Target, a DUF4369 domain-containing protein from Flavobacteriaceae: MKKKLTLIILLFYIVSCKTSKEPVKIKFTNSTQEVILFYSKKMNTVSVISLPFDIEIINSYSEEKAFRNYTYNYGNQLKGNPIQFYLVDNKELIKQSFSEEKYIDSKKTNKYLIKSKHFVDTTKFNRHFFKPYIEKMQSLKQDTLNIGTISQLKAKHKDLLDQLIKNDSVSFLFYDKKTKSGFKKETLAVEY

Starting design, a 63-residue minibinder: MIKEIIEEFLKVYKEEIKKFPPSDLKKEIFYQLFNEFMDKYVEELDPIEIEKIYNEAYKILFE

Predicted complex (target, then binder):
């Protein structure tokens, strides 16, 4: 990257003083998205519950920030379960990929949606909650079922939700020229 | 089907992943490429099958 293009601009901004203590801030916000159950024909039961997480990434810094990598760290699940990651733009969901750099303009906030997939053993875990849904999916021969919003799940089944997300976190790998690797990892514990 | 998926993933991404240092960064890039590649299989495979693919690909790339 050519540093000459930014040198003159930086000279004029030195007097302004930085107002941000951190290059970016990440927080969870209330989601209106739906919780989806997945039925496994192989297991003959519900095997996955998909949870939505709305997040904001806030760039309070005077320069653009960028990241490419995102990771959902499952605290109580098997490694390697993929997530779906979306930019929220005017209520449209724009799927994000690793091959795209994700930019957050100076002094701007971007909204993102993460959909995590949680393996459940319905023979041991919250059987009473899952039983009517399993029966419905079997009767209707449906592989997926929308069981309401995450807000409804939180209101009625908080203990289930807390168990599903226990020790979960999300990580973002931001470009940062001040570090040895050229990157800075930001990690946030998952909450609703 | 699991072996074929592992071979396909590595055929496409093994050399690209080998470009990236340091080791921690390389693992993050592996996870992202794996997640992107496996998106088309998430409704066909259960999480246990996905973990098997993850562990085998990781073993090949990082041993």
């Amino acid at each position: 990257m050519k540093k000459k293009l930014t040198l003159i601009i930086l000279l004029f901004y030195i007097v302004s003083c930085k107002t941000s203590k951190e290059p970016v801030k990440i927080k969870f916000t209330n989601s209106t998205q739906e919780v989806i159950l997945f039925y496994s024909k192989k297991m003959n039961t519900v095997s996955v519950i998909s949870l939505p997480f709305d997040i904001e990434i806030i760039n309070s810094y005077s320069e653009e920030k960028a990241f490419r990598n995102y990771t959902y760290n499952y605290g109580n699940q098997l490694k390697g379960n993929p997530i779906q990651f979306y930019l929220v733009d005017n209520k449209e969901l724009i799927k994000q990929s690793f091959s795209e750099e994700k930019y957050i303009d100076s002094k701007k906030t971007n909204k993102y949606l993460i959909k995590s997939k949680h393996f459940v053993d319905t023979t041991k875990f919250n059987r009473h909650f899952f039983k009517p849904y399993i029966e419905k999916m079997q009767s209707l021969k449906q592989d997926t079922l929308n069981i309401g919003t995450i807000s409804q799940l939180k209101a009625k089944h908080k203990d289930l939700l807390d168990q599903l997300i226990k020790n979960d976190s999300v990580s973002f790998l931001f470009y940062d020229k001040k570090t040895k690797s050229g990157f800075k990892k930001e990690t946030l514990a998952v909450e609703y | 089907m699991i072996k074929e998926i592992i071979e396909e993933f590595l055929k496409v991404y093994k050399e690209e992943i080998k470009k990236f240092p340091p080791s921690d960064l390389k693992k993050e890039i592996f996870y992202q490429l794996f997640n992107e590649f496996m998106d088309k299989y998430v409704e066909e495979l259960d999480p246990i099958e996905i973990e098997k693919i993850y562990n085998e690909a990781y073993k090949i790339l990082f041993e």

The site combined target strands, carrying F38, N69 to T71, F119 and K185, with loops carrying K42, L78 to P82, and F98. The binder faced it with its second and third helices. All structures and outcomes here were computed, and however plausible, they have not been checked by experiment.

## Mutant 1: D46W

Binder D46, in the loop before helix 3, only grazed target K42 and M43. With tryptophan there, predicted binding was essentially unchanged. The ring lay against both residues, but this contact apparently added little, and the starting design remained the running best.

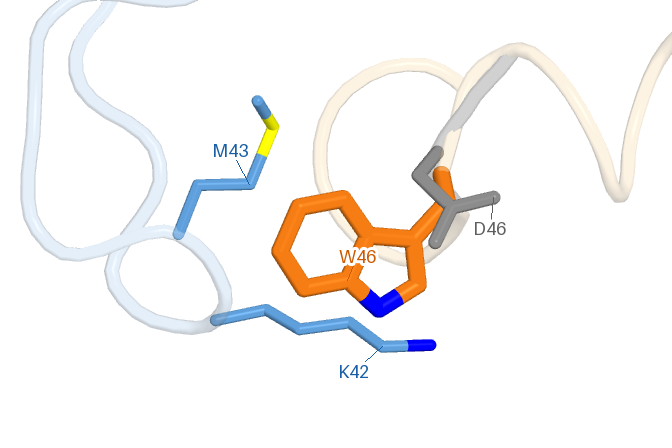
D46W near target K42 and M43, with the old binder laid onto the new pose and the old side chain gray, the new one orange and target residues blue. Dashes in these pictures mark polar contacts in a single prediction; only those that persist from model to model count as bonds in the text.

## Mutant 2: Q32R, D39E, E51Q

Binder Q32 touched target N69, Y70 and F98 and hydrogen-bonded to the Y70 backbone. Binder D39 formed a salt bridge with target K95, and binder E51 met target L78. The calculation disfavored the three mutations together. The mutant could not be placed reliably, so the cause was unclear.

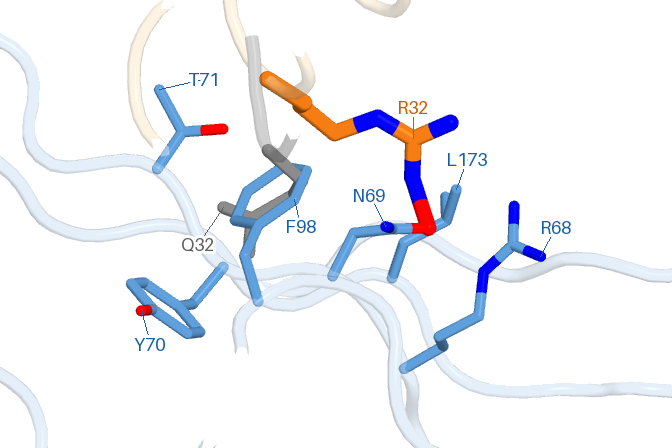
Q32R with target R68, N69, Y70, T71, F98 and L173.

## Mutant 3: Y31E, N35F, Y54F

Binder Y31 rested on target T71, binder N35 on target P82, and binder Y54 on target K79 and G80. This mutant was a poorer predicted binder. Its position on the target was uncertain, and no single mutation could be blamed.

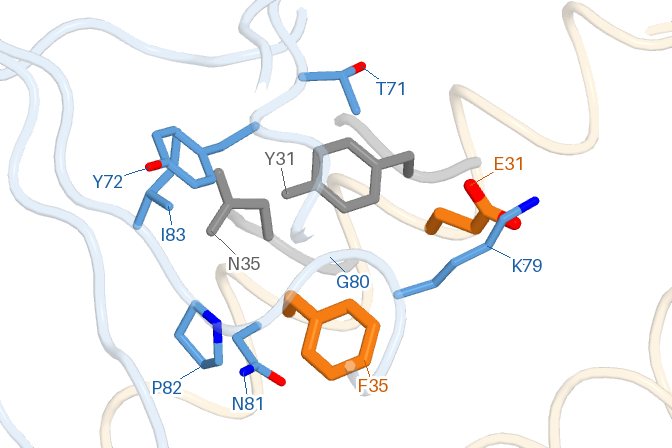
N35F and Y31E with target T71, Y72 and K79 to I83.

## Mutant 4: N35V, D39Q, P47E

The binder's N35, D39 and P47 contacted the target's P82, K95 and F119, respectively. The combination underperformed in silico and gave no dependable binding geometry. Valine is a poor helix former and glutamine cannot make a salt bridge, but neither explanation was isolated.

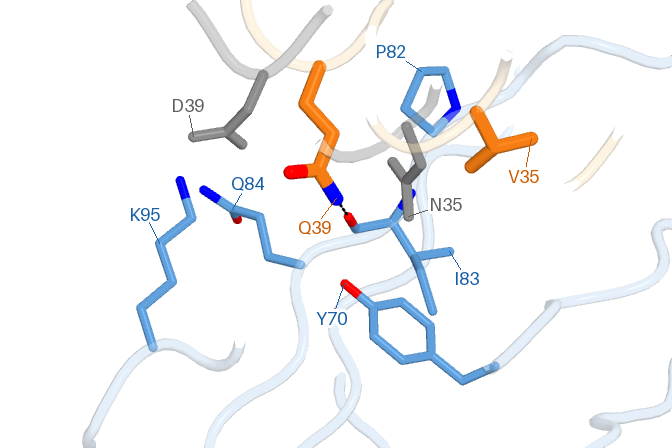
N35V and D39Q with target Y70, P82, I83, Q84 and K95.

## Mutant 5: E51D

Binder E51, in helix 3, leaned against target L78. Shortening it to aspartate made no clear difference by the score. D51 still reached that leucine, perhaps explaining the tolerance, although binder Y54 lost touch with target K79. The mutation was not kept.

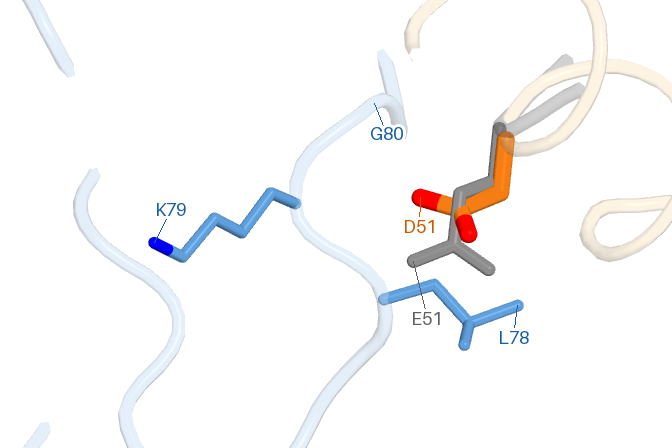
E51D with target L78, K79 and G80.

## Mutant 6: E28K

Binder E28, in helix 2, formed a salt bridge with target K185. Reversing its charge was predicted to destabilize the complex. No trustworthy arrangement emerged, but the likely reason was that an attraction had become a repulsion between lysines.

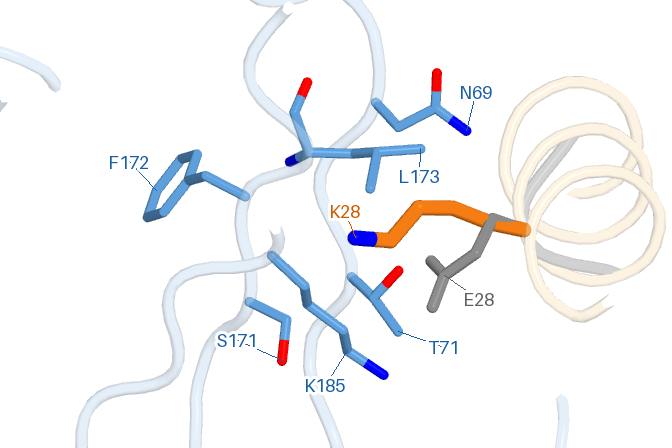
E28K, laid onto the earlier design's pose, with target N69, T71, L173 and K185.

## Mutant 7: P47W

Binder P47, at the start of helix 3, sat against target F119. Tryptophan there was inferior by the score, and the mutant's placement was doubtful. A compact proline may suit both the first turn of the helix and the space beside the target's ring.

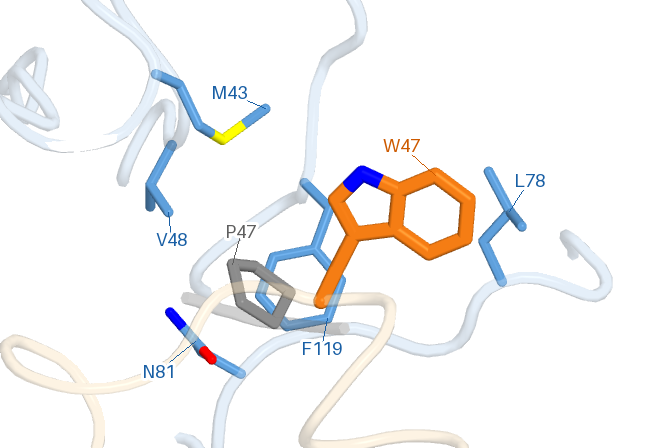
P47W with target M43, V48, L78, N81 and F119.

## Mutant 8: F34K, V42I, D46N

Binder F34 covered target G80, binder V42 touched target P82, and binder D46 brushed target K42 and M43. The calculation disfavored this set and left the pose unresolved. Lysine may be a poor substitute for a flat ring over glycine, though it was not tested alone.

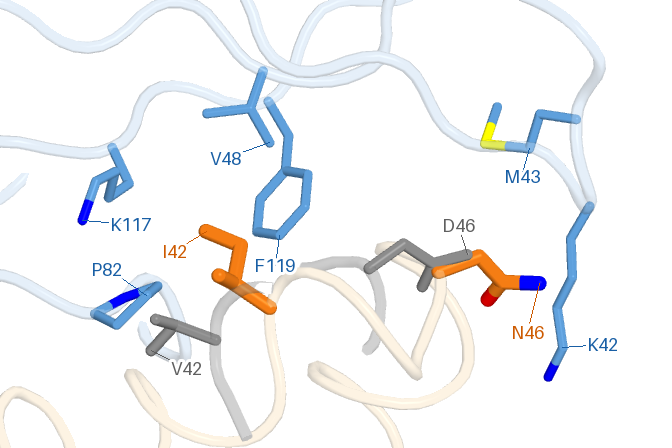
V42I and D46N with target K42, M43, V48, P82, K117 and F119.

## Mutant 9: I29L, Q32E, N35L

Binder I29 and Q32 both contacted target F98, with Q32 also engaging target N69 and Y70. Binder N35 met target P82. The result was a poorer predicted binder. With its geometry uncertain, contacts could not explain the loss.

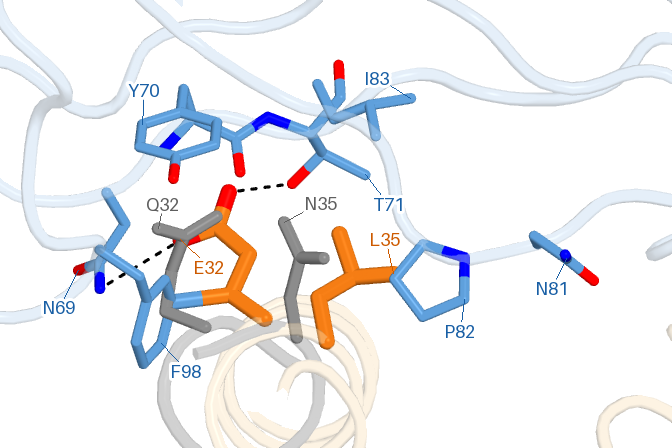
Q32E and N35L with target N69 to T71, N81 to I83, and F98.

## Mutant 10: F20Y

Binder F20, in the loop before helix 2, had no persistent contact with the target. Adding a hydroxyl left performance in silico about level. The pose was unreliable, so this said little about the position, and the starting design was still the running best.

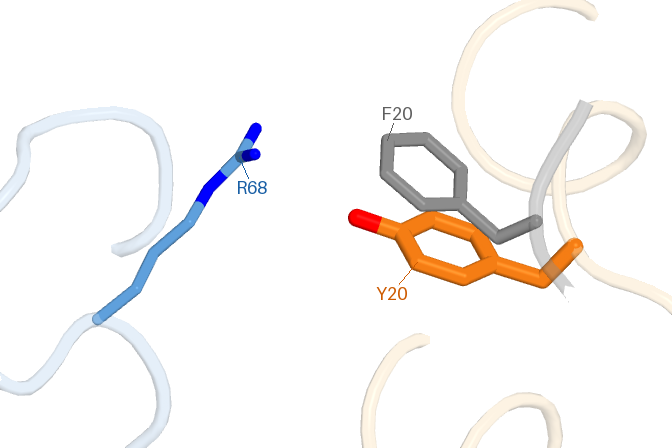
F20Y with target R68.

## Mutant 11: N35Q

Binder N35, in the middle of helix 2, lay against target P82. Lengthening it by one methylene was predicted to stabilize the complex greatly, and this mutant became the running best.

Q35 hydrogen-bonded to the backbone of target Y72 and N81 and contacted target I83. The extra reach probably let the amide bridge a strand and a loop, and because backbone groups have little freedom to move, such bonds can fix a binder's position well. Elsewhere, binder V42 gained contact with target V48 and K117, binder E36 eased off target F98, and binder E43 came near the like-charged target D143.

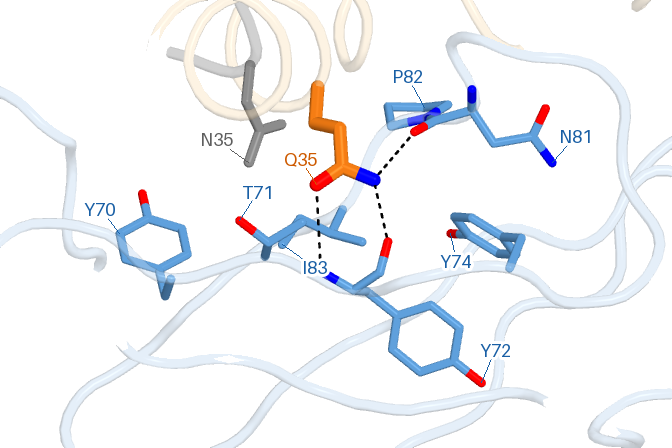
N35Q with target Y70, T71, Y72, Y74, N81, P82 and I83.

## Mutant 12: D39L

In the new running best, binder D39 touched and hydrogen-bonded to target Q84 and formed salt bridges with target K95 and K117. Leucine in its place underperformed in silico. L39 nestled against target P82 and Q84, but in this setting the nonpolar contact apparently did not repay the lost polar interactions.

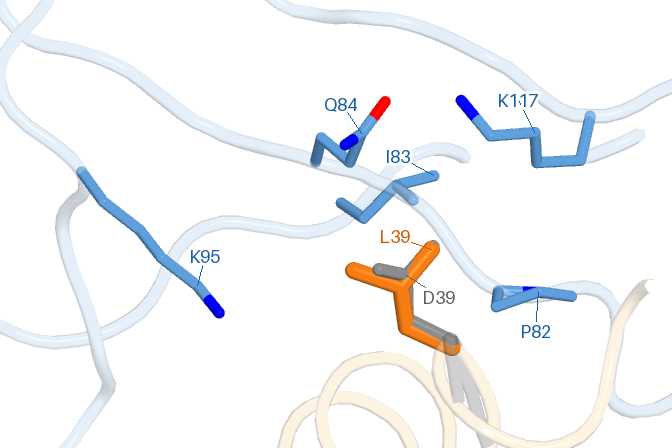
D39L with target P82, I83, Q84, K95 and K117.

## Mutant 13: F34L, E43L, E51G

Binder F34 covered target G80, and binder E43 lay on target F38, near target D143. Binder E51 touched target L78 and K79 and hydrogen-bonded to the K79 backbone. Together the mutations were inferior by the score.

L43 kept the contact with target F38, but L34 and G51 scarcely reached target G80 and L78, respectively. A weaker grip on that loop may have outweighed gains elsewhere, including a backbone-to-backbone hydrogen bond between binder Q35 and target I83.

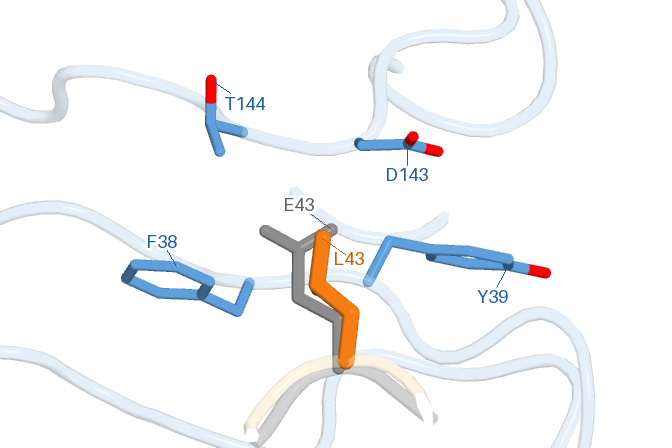
E43L with target F38, Y39, D143 and T144.

## Mutant 14: E43D

Binder E43, at the end of helix 2, contacted target F38 with its charge close to target D143. The calculation disfavored aspartate here. The shorter side chain only skimmed the target's ring, suggesting that this position needed length.

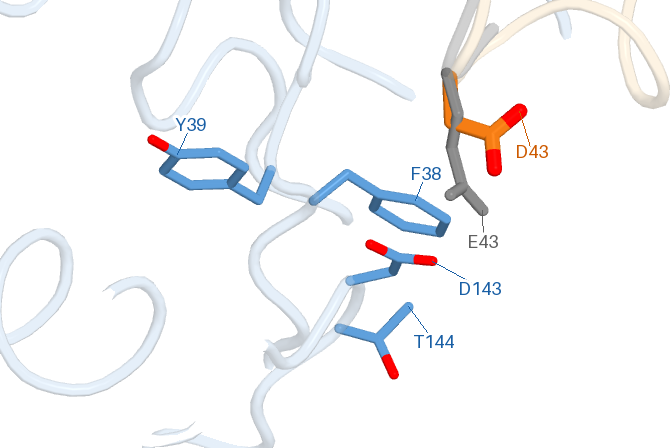
E43D with target F38, Y39, D143 and T144.

## Mutant 15: E49Y

Binder E49, in helix 3, formed a salt bridge with target K42. Tyrosine made a far poorer predicted binder. Y49 hardly met the lysine, and a new contact between binder I29 and target N69 did not compensate. The charge pair was probably an important anchor.

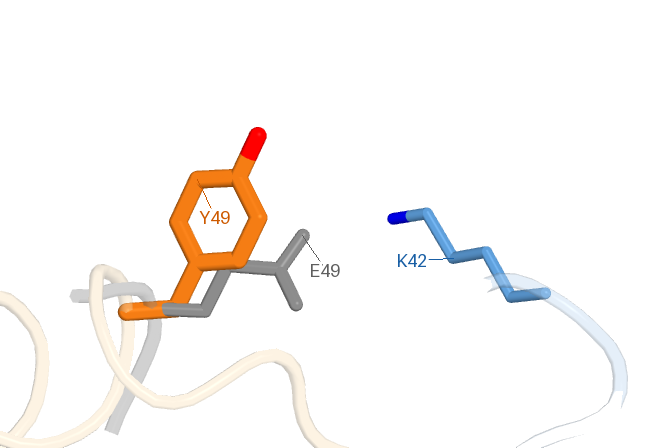
E49Y with target K42.

## Mutant 16: D39L, V42Y, E43M

Binder D39 had polar bonds to target Q84, K95 and K117. Binder V42 touched target V48, P82 and K117, and binder E43 met target F38, near target D143. This combination was superior by the score and became the running best, with Q35 retained.

L39 lay along target P82, I83 and Q84. Y42 kept the valine's partners and added target F119, while M43 held target F38 without bringing a negative charge near D143. Binder M38 also gained target P82, though binder D46 lost a salt bridge to target K42.

These side chains plausibly formed a continuous, largely nonpolar patch. Since D39L alone had been disfavored, the gain presumably depended on one or both of its companions, whose contributions were not separated.

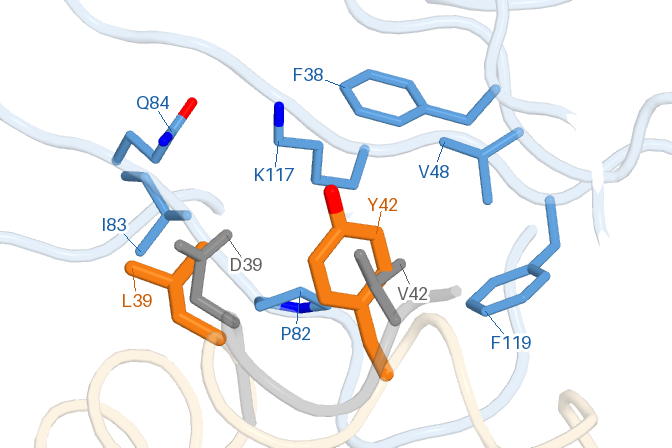
V42Y and D39L with target F38, V48, P82, I83, Q84, K117 and F119.

## Mutant 17: Q32E, Q35N, D46S

Binder Q32 rested on target Y70 and F98. Binder Q35 bonded to the backbone of target Y72 and N81 and touched target I83, while binder D46 grazed target K42 and M43. The mutations were predicted to destabilize the complex severely.

E32 kept target F98 but traded Y70 for a hydrogen bond to T71, and S46 only brushed target K42. N35 bonded to the backbone of target G80 and N81, no longer reaching Y72. The binder's E16, E28 and M38 also lost close contact with the target's F98, K185 and P82, respectively. Losing the strand-to-loop bridge was a likely cause, given mutant 11, though the other mutations may have contributed.

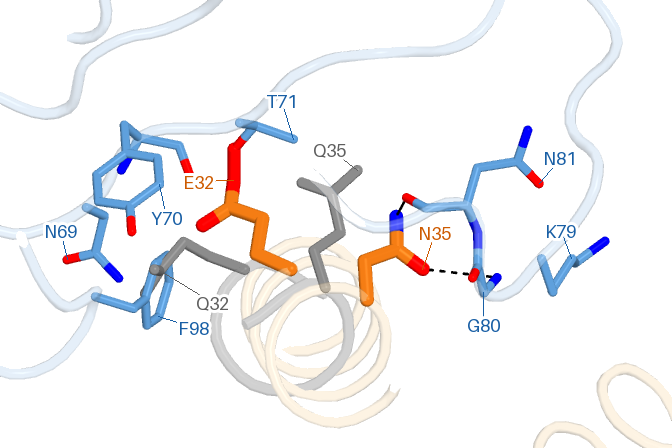
Q35N and Q32E with target N69 to T71, K79 to N81, and F98.

## The overall best

The best design was mutant 16, carrying N35Q, D39L, V42Y and E43M. It was a far better predicted binder than the start, and its interface was modelled with confidence.

Final sequence: MIKEIIEEFLKVYKEEIKKFPPSDLKKEIFYQLFQEFMLKYYMELDPIEIEKIYNEAYKILFE

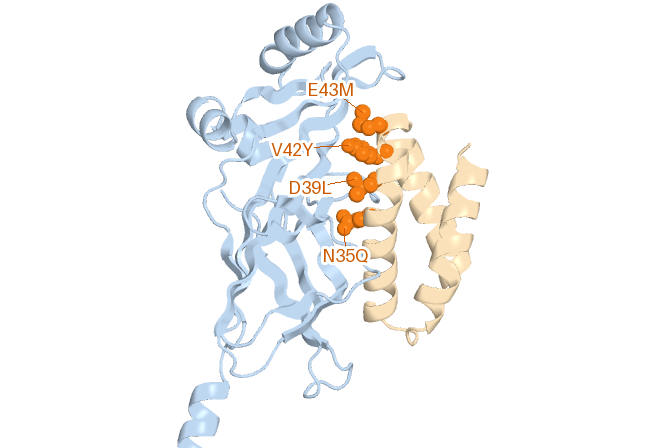
The final complex, with the target pale blue, the binder pale orange and side chains that differ from the start as orange spheres.

## What the target wants

The predictions favored, most clearly, glutamine at binder position 35, long enough to hydrogen-bond to the backbone of both target Y72 and N81. They also favored leucine, tyrosine and methionine as a set at binder positions 39, 42 and 43, covering target P82 to Q84, V48, F119 and F38. Flanking these, they favored glutamates at binder positions 28 and 49, paired with target K185 and K42, and proline at binder position 47 against target F119.

The binder's I29, Q32 and L33 around target F98, and its Y31, F34 and Y54 along target T71, G80 and K79, also carried the modelled interface, although their individual importance was not established. Binder position 46 tolerated tryptophan and position 51 aspartate in the starting design, without gain.

The calculations argued against asparagine at binder position 35, lysine at 28, aspartate at 43, tryptophan at 47 and tyrosine at 49, and against introducing leucine at 39 without its accompanying mutations.